# Shaping an antibody Fv against ParE

The surface covered on plasmid stabilization system protein ParE, from Bacteroidota, comprised an N-terminal strand, the helix after it and one face of a second helix. It mixed hydrophobic patches with charged side chains.

Target sequence: MNYRLVILPKAKAEMADAVDWYELQQTKLGKRFISCVDKLFNIILKNPFQFSEKTPPFREALVSKFPYLIIYQINGNEIIVYSVFHTSQNPESWQNL

Starting Fv: VH: QVQLQESGPGLVEPSGTLSLTCAVSGGSVSDPPPWTWVRQTPGTGLEWIGEIFTGRYRNYNPSLKSRVTISVDKSKNQFSLKLSSVIAADTAAYYCARVRYSKGKVDYWGQGTLVTVSS VL: DIQMTQSPSSLSASVGDRVSITCRASQNIESDLNWYQQKPGKAPKLLINAGKNLTSGVPSRVSGSGSGTDFTLTISSLQSEDFATYYCQQIYGPPWTFGQGTKVEIK

Computed backbone of the complex, before any changes:
């Protein structure tokens, strides 16, 4: 089945904020962050069911090398990304979507 | 400061292809936040056309999806809009923008360009 | 698509007036609503993000309130630069639909 990625505004905002923060820490670190997120999006697109529904109906996937989770749901042929969430933050920030 | 400028033909024949380019400075079209096309008509008001995120992830308004393509030219730091099979209802002011959904942050918009579909 | 209905379509007001513009969503959009100001010949300018978050550089006389389906933009003391058209936009689910606009005119 060919899946399509739909990244919601909250997730896009979180990614943009993370890039800004990492670029302040080190030049090009924000680009490395986006590269790792992109790799995980591709893994999810290949088999979106491989990551468990920790909080049903939402699935969590951990970004390699960065303390971020991609929070997503499968809806038909769409993979809806609700949040790109920093693991040290309170998970209630996305569980109240 | 991020600056955006639309360019392209202001007149398109019916059934032709509307083609616009947005030149970006002060940011990279390959980076967040999304790079967006919006249009405005007196009849339909403001309408989100679509966006491209990180140069890879395209999302289009379903009403236009079959006719629309948004693409990125990384070497020129530009993103573009193509709308095929145009009709009179596609006459509008077209804006490119960088829309940031983060609290308290500003968007950046181009000046807009009028495209007329003439018979 | 989520439909956004603004009221009124236009209003006339004087400098110093308090004005309120409403926006109603066809479904619950939580607080995922933006407000824009547009002056003739200019691109829209973001005023408020996600219901109530004032954008940098926007004066404090501008405020947003509401959640769910009903939202209000308030300008507590209208200034000459506030005469413009105002749009809401939902950012809850694609496509990101706008209201039809509210024109605020000088009386």
């Amino acid at each position: 089945m060919n899946y399509r990625l739909v990244i919601l505004p909250k997730a896009k905002a979180e990614m943009a904020d993370a890039v800004d923060w990492y670029e302040l820490q080190q030049t090009k670190l924000g680009k490395r962050f986006i590269s790792c997120v992109d790799k995980l999006f591709n893994i999810i697109l290949k088999n979106p069911f491989q990551f468990s529904e920790k909080t049903p109906p939402f699935r969590e996937a951990l970004v390699s090398k960065f303390p971020y989770l991609i929070i997503y749901q499968i809806n038909g042929n769409e993979i809806i990304v609700y949040s790109v969430f920093h693991t040290s933050q309170n998970p209630e920030s996305w569980q109240n979507l | 400061q991020v600056q955006l400028q639309e360019s392209g033909p202001g007149l398109v024949e019916p059934s032709g292809t509307l083609s616009l380019t947005c030149a970006v400075s002060g940011g990279s079209v390959s980076d967040p936040p999304p790079w967006t096309w919006v249009r405005q008509t007196p009849g339909t008001g403001l309408e989100w056309i679509g966006e491209i995120f990180t140069g890879r992830y395209r999302n289009y308004n379903p009403s236009l999806k079959s006719r629309v393509t948004i693409s990125v030219d990384k070497s020129k730091n530009q993103f573009s809009l193509k709308l095929s099979s145009v009709i009179a209802a596609d006459t509008a002011a077209y804006y490119c923008a960088r829309v940031r959904y983060s609290k308290g942050k500003v968007d950046y918009w181009g000046q807009g360009t009028l495209v007329t579909v003439s018979s | 698509d989520i439909q956004m209905t603004q009221s009124p379509s236009s209003l006339s007001a004087s400098v110093g007036d308090r004005v309120s513009i409403t926006c109603r969503a066809s479904q619950n959009i939580e607080s995922d609503l933006n407000w824009y100001q547009q002056k003739p010949g200019k691109a829209p300018k973001l005023l408020i993000n996600a219901g109530k978050n004032l954008t940098s550089g926007v004066p404090s006389r501008v405020s947003g309130s509401g959640s769910g389906t009903d939202f209000t933009l308030t300008i507590s003391s209208l200034q000459s630069e506030d005469f413009a058209t105002y749009y809401c936009q939902q950012i809850y689910g694609p496509p990101w639909t706008f209201g039809q606009g509210t024109k605020v005119e000088i009386k």

Numbering is sequential along each chain, and antibody residues are marked VH or VL. All structures and effects came from computation, not from experiment. Each step was compared with the template, the best design up to that point.

## The heavy-chain loops along the helices

The first step was VH P32V/R100E. VH Pro32 had rested on ParE Ala16, Val19 and Ile34, while VH Arg100 lay against Ala16 and formed salt bridges with Asp17 and Asp20. The variant was predicted to bind far more weakly, and no reliable complex emerged. A glutamate facing acidic residues would plausibly be repelled, although the proline swap may also have contributed.

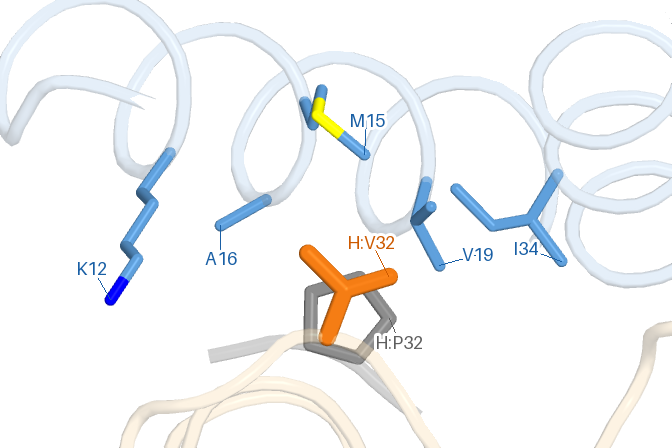
VH P32V near ParE Ala16, Val19 and Ile34, with the old side chain gray, the new one orange and target residues blue. In every panel, a dashed line is a polar contact in that particular model; a bond that most other predictions lack is treated as absent in the text.

VH V99L lengthened a CDR-H3 residue that had no persistent contact with ParE. Computed binding went up, and this design became the template. The leucine made no lasting contact either, so the contacts did not explain the gain.

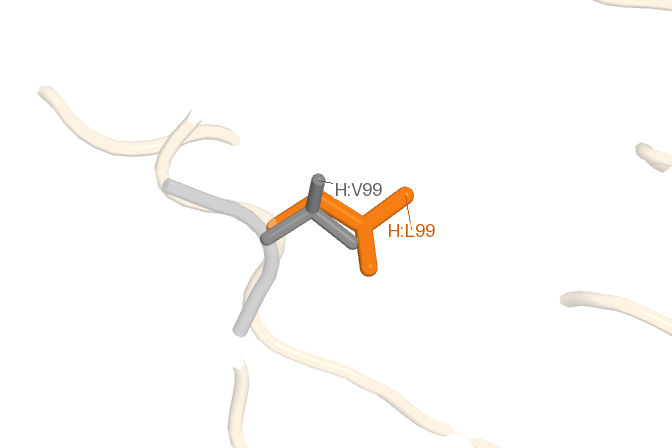
VH V99L, with no ParE residue close enough to be drawn.

In VH R56H/S102G, the outgoing arginine had paired with ParE Asp38, and the serine had hydrogen-bonded to Asp17. This combination underperformed heavily in silico. VH His56 still hydrogen-bonded to Asp38 and reached Asn42, but VH Gly102 only grazed Ala13. The Fv shifted, and VH Phe53 left ParE Ile7 and Lys12. Weakening polar anchors on both helices may have unsettled the fit.

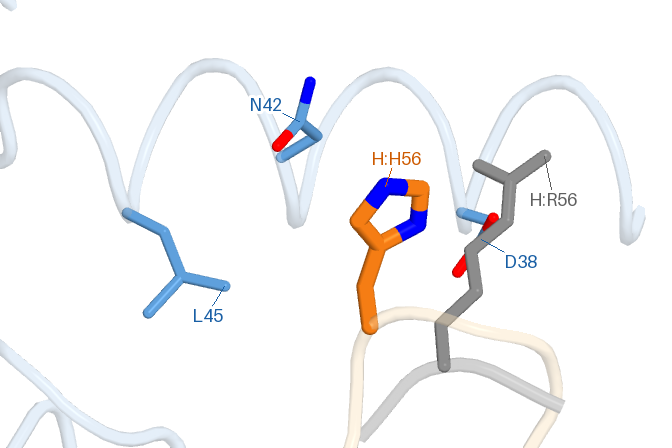
VH R56H near ParE Asp38, Asn42 and Leu45, with the old binder laid onto the new pose.

Next came VH Y57R with VL Y92K. The VH tyrosine had covered ParE Leu5 and Phe41 and hydrogen-bonded to Asp38, whereas the VL tyrosine only brushed Leu8. The swaps were predicted to diminish binding sharply, and the complex could not be modelled with confidence. Removing the ring from the hydrophobic patch seemed the likelier cause.

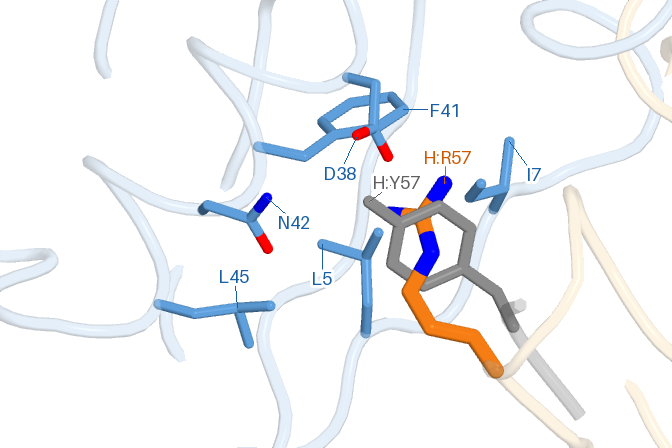
VH Y57R near ParE Leu5, Asp38 and Phe41, with the variant laid onto the earlier design's pose.

## Around ParE Lys12

VH P34D was combined with VL G93R. The proline had leaned on ParE Lys12, and the glycine had no regular partner. The pair was predicted to bind much more tightly and joined VH Leu99 in the template. VH Asp34 kept the contact with Lys12 and added a salt bridge, while VH Pro33 also met that lysine and VH Pro32 left Ala16. VL Arg93 stayed clear of the target. Charge pairing offered the simplest explanation, though neither swap was tried alone.

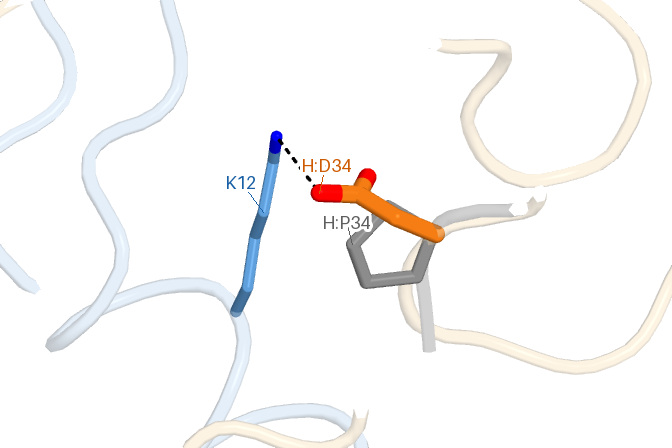
VH P34D beside ParE Lys12.

The following step, VH Y101M with VL E30L, replaced a ring lying against ParE Pro9 and Lys12 and a glutamate without a steady contact. Computed binding went down. VH Met101 touched Pro9 and Ala13 but not Lys12, and VL Leu30 reached ParE Leu97. The new contacts apparently did not make up for the loss of the ring or the glutamate.

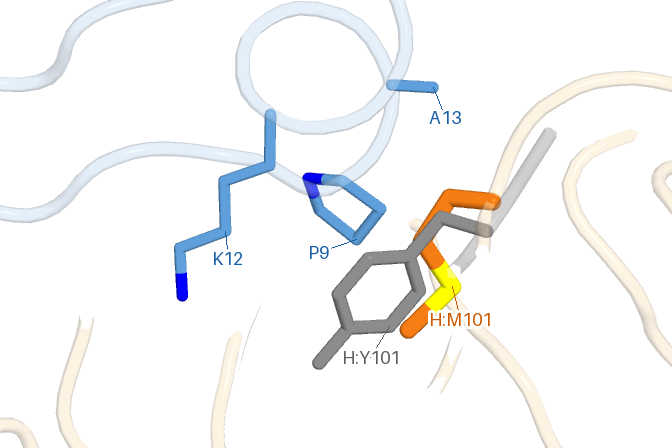
VH Y101M near ParE Pro9, Lys12 and Ala13.

VH D34L exchanged the aspartate paired with ParE Lys12 for a hydrophobic side chain. It was predicted to bind more weakly. Leucine still touched the lysine but could not form a salt bridge, and VH Pro33 and Phe53 both lost contact with Lys12. This single swap suggested that the aspartate supplied a useful charge and helped seat its neighbors.

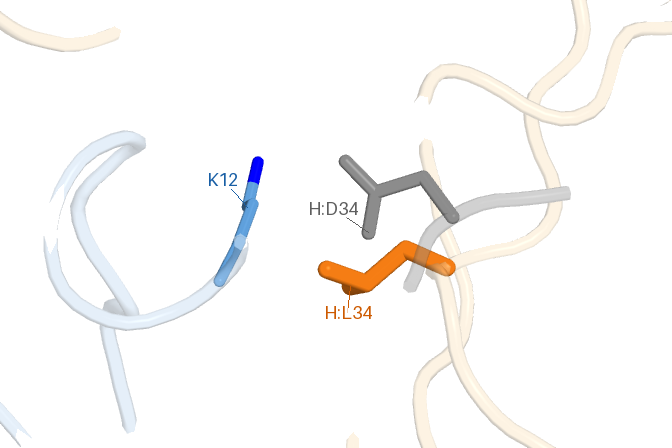
VH D34L beside ParE Lys12.

## CDR-H2 and its neighbors

VH T54K altered a threonine that sat against ParE Ile34. Computed binding stayed about level, so the template was kept. The lysine lay along Asp38 without forming a salt bridge, while VH Phe53 gained Ile34 and Phe41 and gave up Lys12. Gains and losses appeared to cancel.

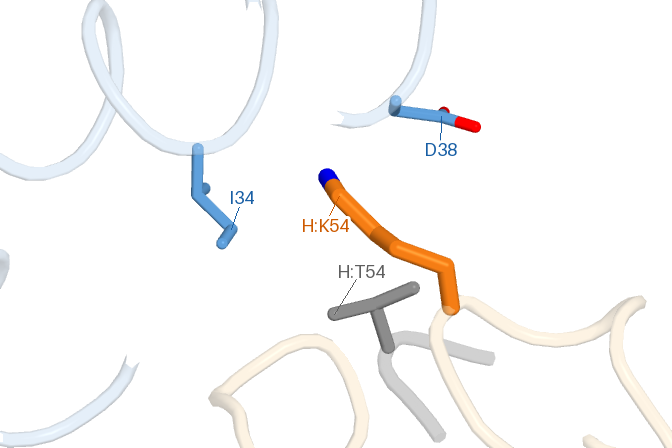
VH T54K near ParE Ile34 and Asp38.

VH F53S with VL Y92R removed a ring nestled among ParE Ile7, Lys12 and Met15, and another at the fringe of Leu8. The variant performed much like the template in silico and was not adopted. VH Ser53 hydrogen-bonded to Lys12, VL Arg92 remained marginal, and VH Pro32 regained Ala16. The hydrogen bond may have offset the lost hydrophobic contact.

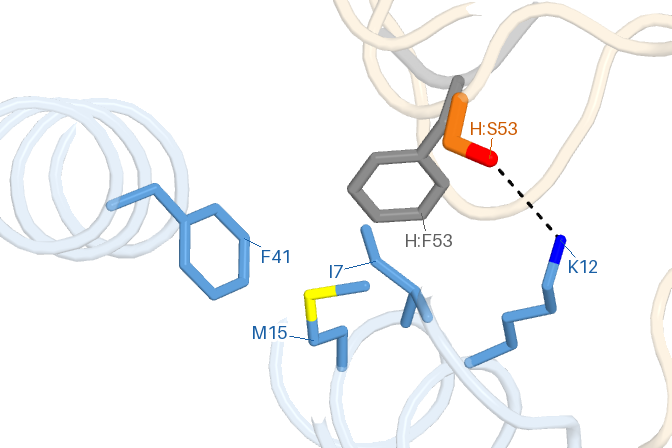
VH F53S near ParE Ile7, Lys12, Met15 and Phe41.

VH R56N/R100K replaced both the arginine paired with ParE Asp38 and the one paired with Asp17 and Asp20. Together the swaps were predicted to diminish binding. VH Asn56 scarcely reached Asp38, and VH Lys100 held no lasting contact despite its positive charge. Arginine's broad guanidinium group probably suited these carboxylates better, but the cost could not be divided between the sites.

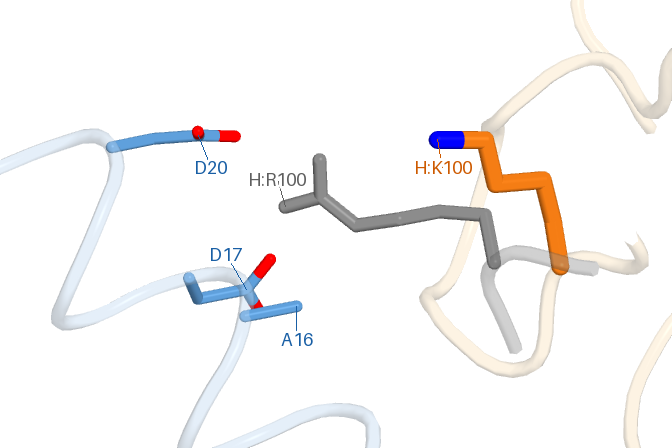
VH R100K near ParE Ala16, Asp17 and Asp20.

VH N59S shortened a side chain that had hydrogen-bonded to ParE Arg4. Predicted binding was essentially unchanged, and the template stood. The serine found no partner, suggesting that this bond at the edge of the site contributed little.

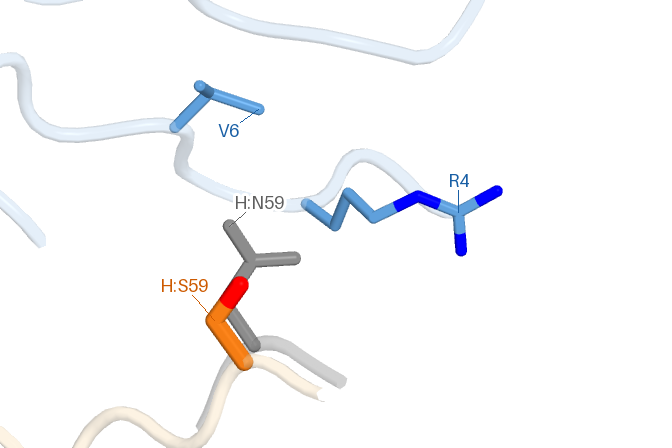
VH N59S near ParE Arg4 and Val6.

With VH Y57E, the step removed a tyrosine that now spanned ParE Leu5, Asp38, Phe41 and Leu45 and hydrogen-bonded to the side chain and backbone of Asp38. Computed binding fell steeply. The glutamate kept only Leu5. A new hydrogen bond from VH Arg56 to Asn42 and a salt bridge from VH Lys105 to Asp20 did not compensate. Lost ring contacts were the probable cause, perhaps compounded by repulsion from Asp38.

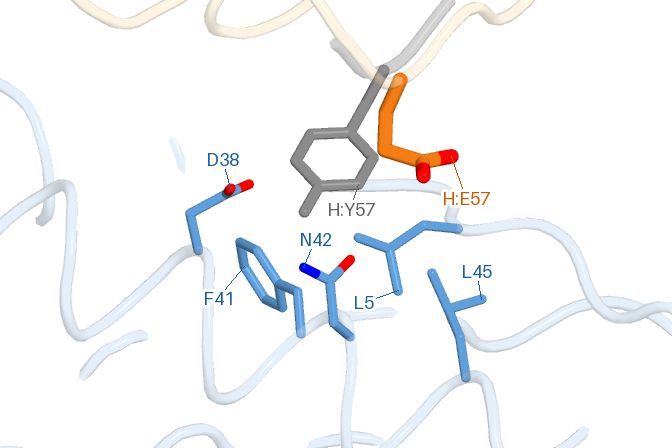
VH Y57E near ParE Leu5, Asp38, Phe41 and Leu45.

## CDR-H3 and the first helix

VH T54Q/Y101I changed the threonine against ParE Ile34 and the tyrosine against Pro9 and Lys12. The design underperformed by a wide margin in silico. The glutamine made only glancing contact with Ile34, as did the isoleucine with Ala13. Because VH position 54 had tolerated lysine, suspicion fell mainly on position 101, where neither aliphatic replacement had reproduced the ring's contacts.

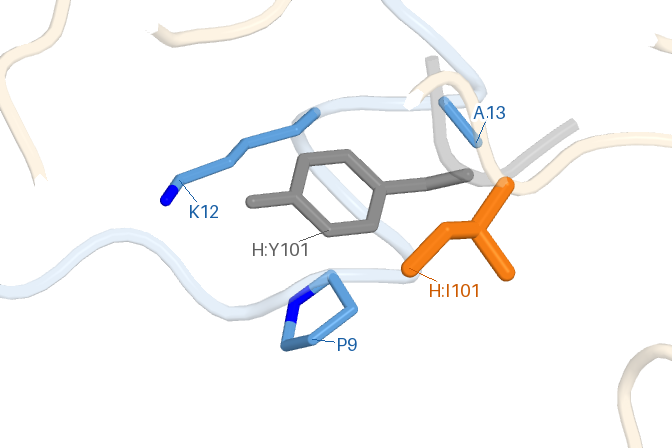
VH Y101I near ParE Pro9, Lys12 and Ala13.

In VH D34N/S102A, the original residues had formed a salt bridge with ParE Lys12 and a hydrogen bond with Asp17, respectively. Much weaker binding was predicted. VH Asn34 still touched Lys12 and VH Ala102 settled against Ala13, but both polar links were gone, and VH Arg100 slipped off Ala16. Similar shapes seemed unable to stand in for the charge and the hydroxyl.

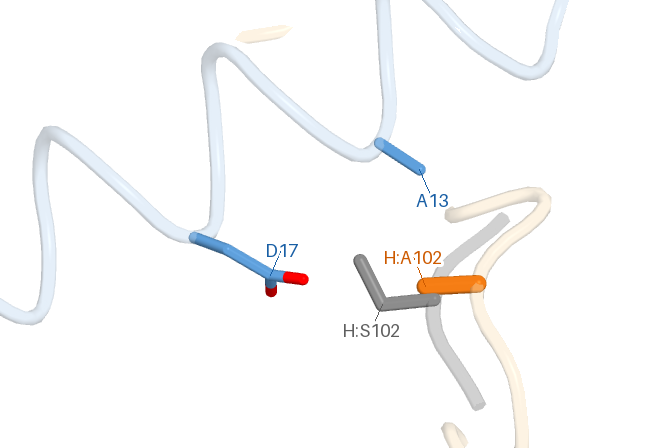
VH S102A near ParE Ala13 and Asp17.

## Between the strand and the helices

VH E51N/Y57K replaced a glutamate paired with ParE Lys12 and the tyrosine bridging Leu5, Asp38, Phe41 and Leu45. Computed binding dropped drastically, leaving no trustworthy model of the complex. Either loss could have mattered, so the glutamate's own contribution remained uncertain.

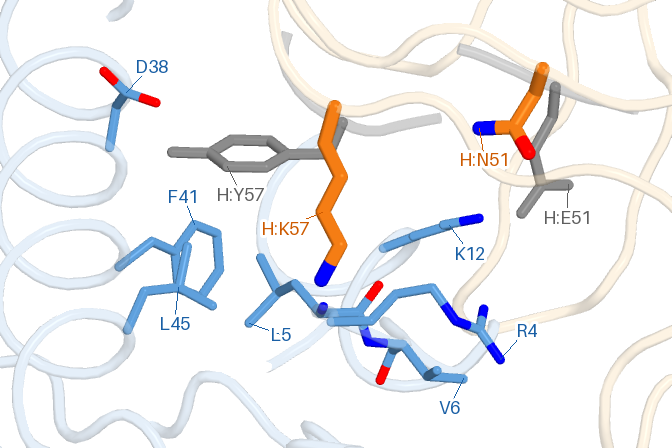
VH E51N/Y57K near ParE Leu5, Lys12, Asp38 and Phe41, with the variant laid onto the earlier design's pose.

VH Y57A trimmed the same tyrosine to a methyl group. It was predicted to bind far more weakly. Alanine retained only ParE Leu5, although VH Phe53 picked up Phe41 and VH Arg56 reached Asn42. Since alanine brought no charge, the missing ring and hydroxyl best accounted for the losses common to all the swaps at this position.

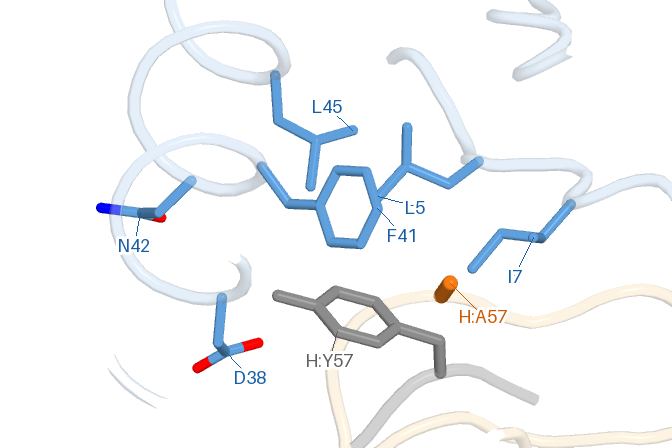
VH Y57A near ParE Leu5, Asp38, Phe41 and Leu45.

## What the ParE surface favored

The best design carried VH P34D/V99L and VL G93R. It was predicted to bind much more tightly than the starting Fv, with a confidently modelled interface.

Final Fv: VH: QVQLQESGPGLVEPSGTLSLTCAVSGGSVSDPPDWTWVRQTPGTGLEWIGEIFTGRYRNYNPSLKSRVTISVDKSKNQFSLKLSSVIAADTAAYYCARLRYSKGKVDYWGQGTLVTVSS VL: DIQMTQSPSSLSASVGDRVSITCRASQNIESDLNWYQQKPGKAPKLLINAGKNLTSGVPSRVSGSGSGTDFTLTISSLQSEDFATYYCQQIYRPPWTFGQGTKVEIK

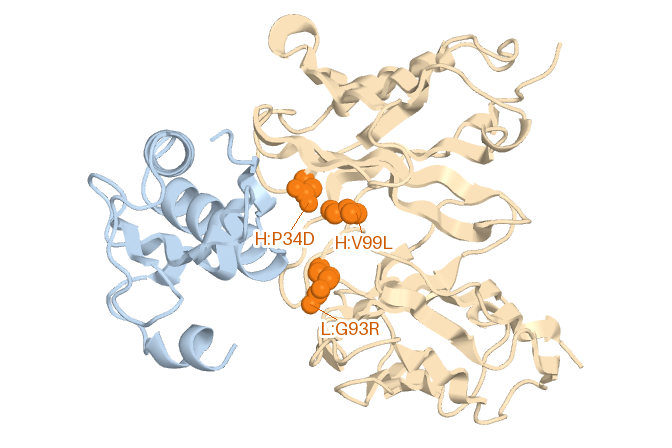
The final complex, with ParE pale blue, the Fv pale orange and side chains that differ from the start as orange spheres.

The predictions most clearly favored tyrosine at VH 57, covering ParE Leu5, Phe41 and Leu45 while hydrogen-bonding to Asp38, and aspartate at VH 34, joining VH Glu51 around Lys12. Evidence from paired swaps also supported arginine at VH 56 for Asp38, arginine at VH 100 for Asp17 and Asp20, a serine hydroxyl at VH 102 for Asp17, and tyrosine at VH 101 against Pro9 and Lys12.

VH 53, 54 and 59 and VL 92 each tolerated a substitution, while VH Leu99 and VL Arg93 were retained without steady target contact. The predictions argued against stripping away the rings at VH 57 and 101, neutralizing the partners of Lys12, or pointing an acid at ParE's aspartates.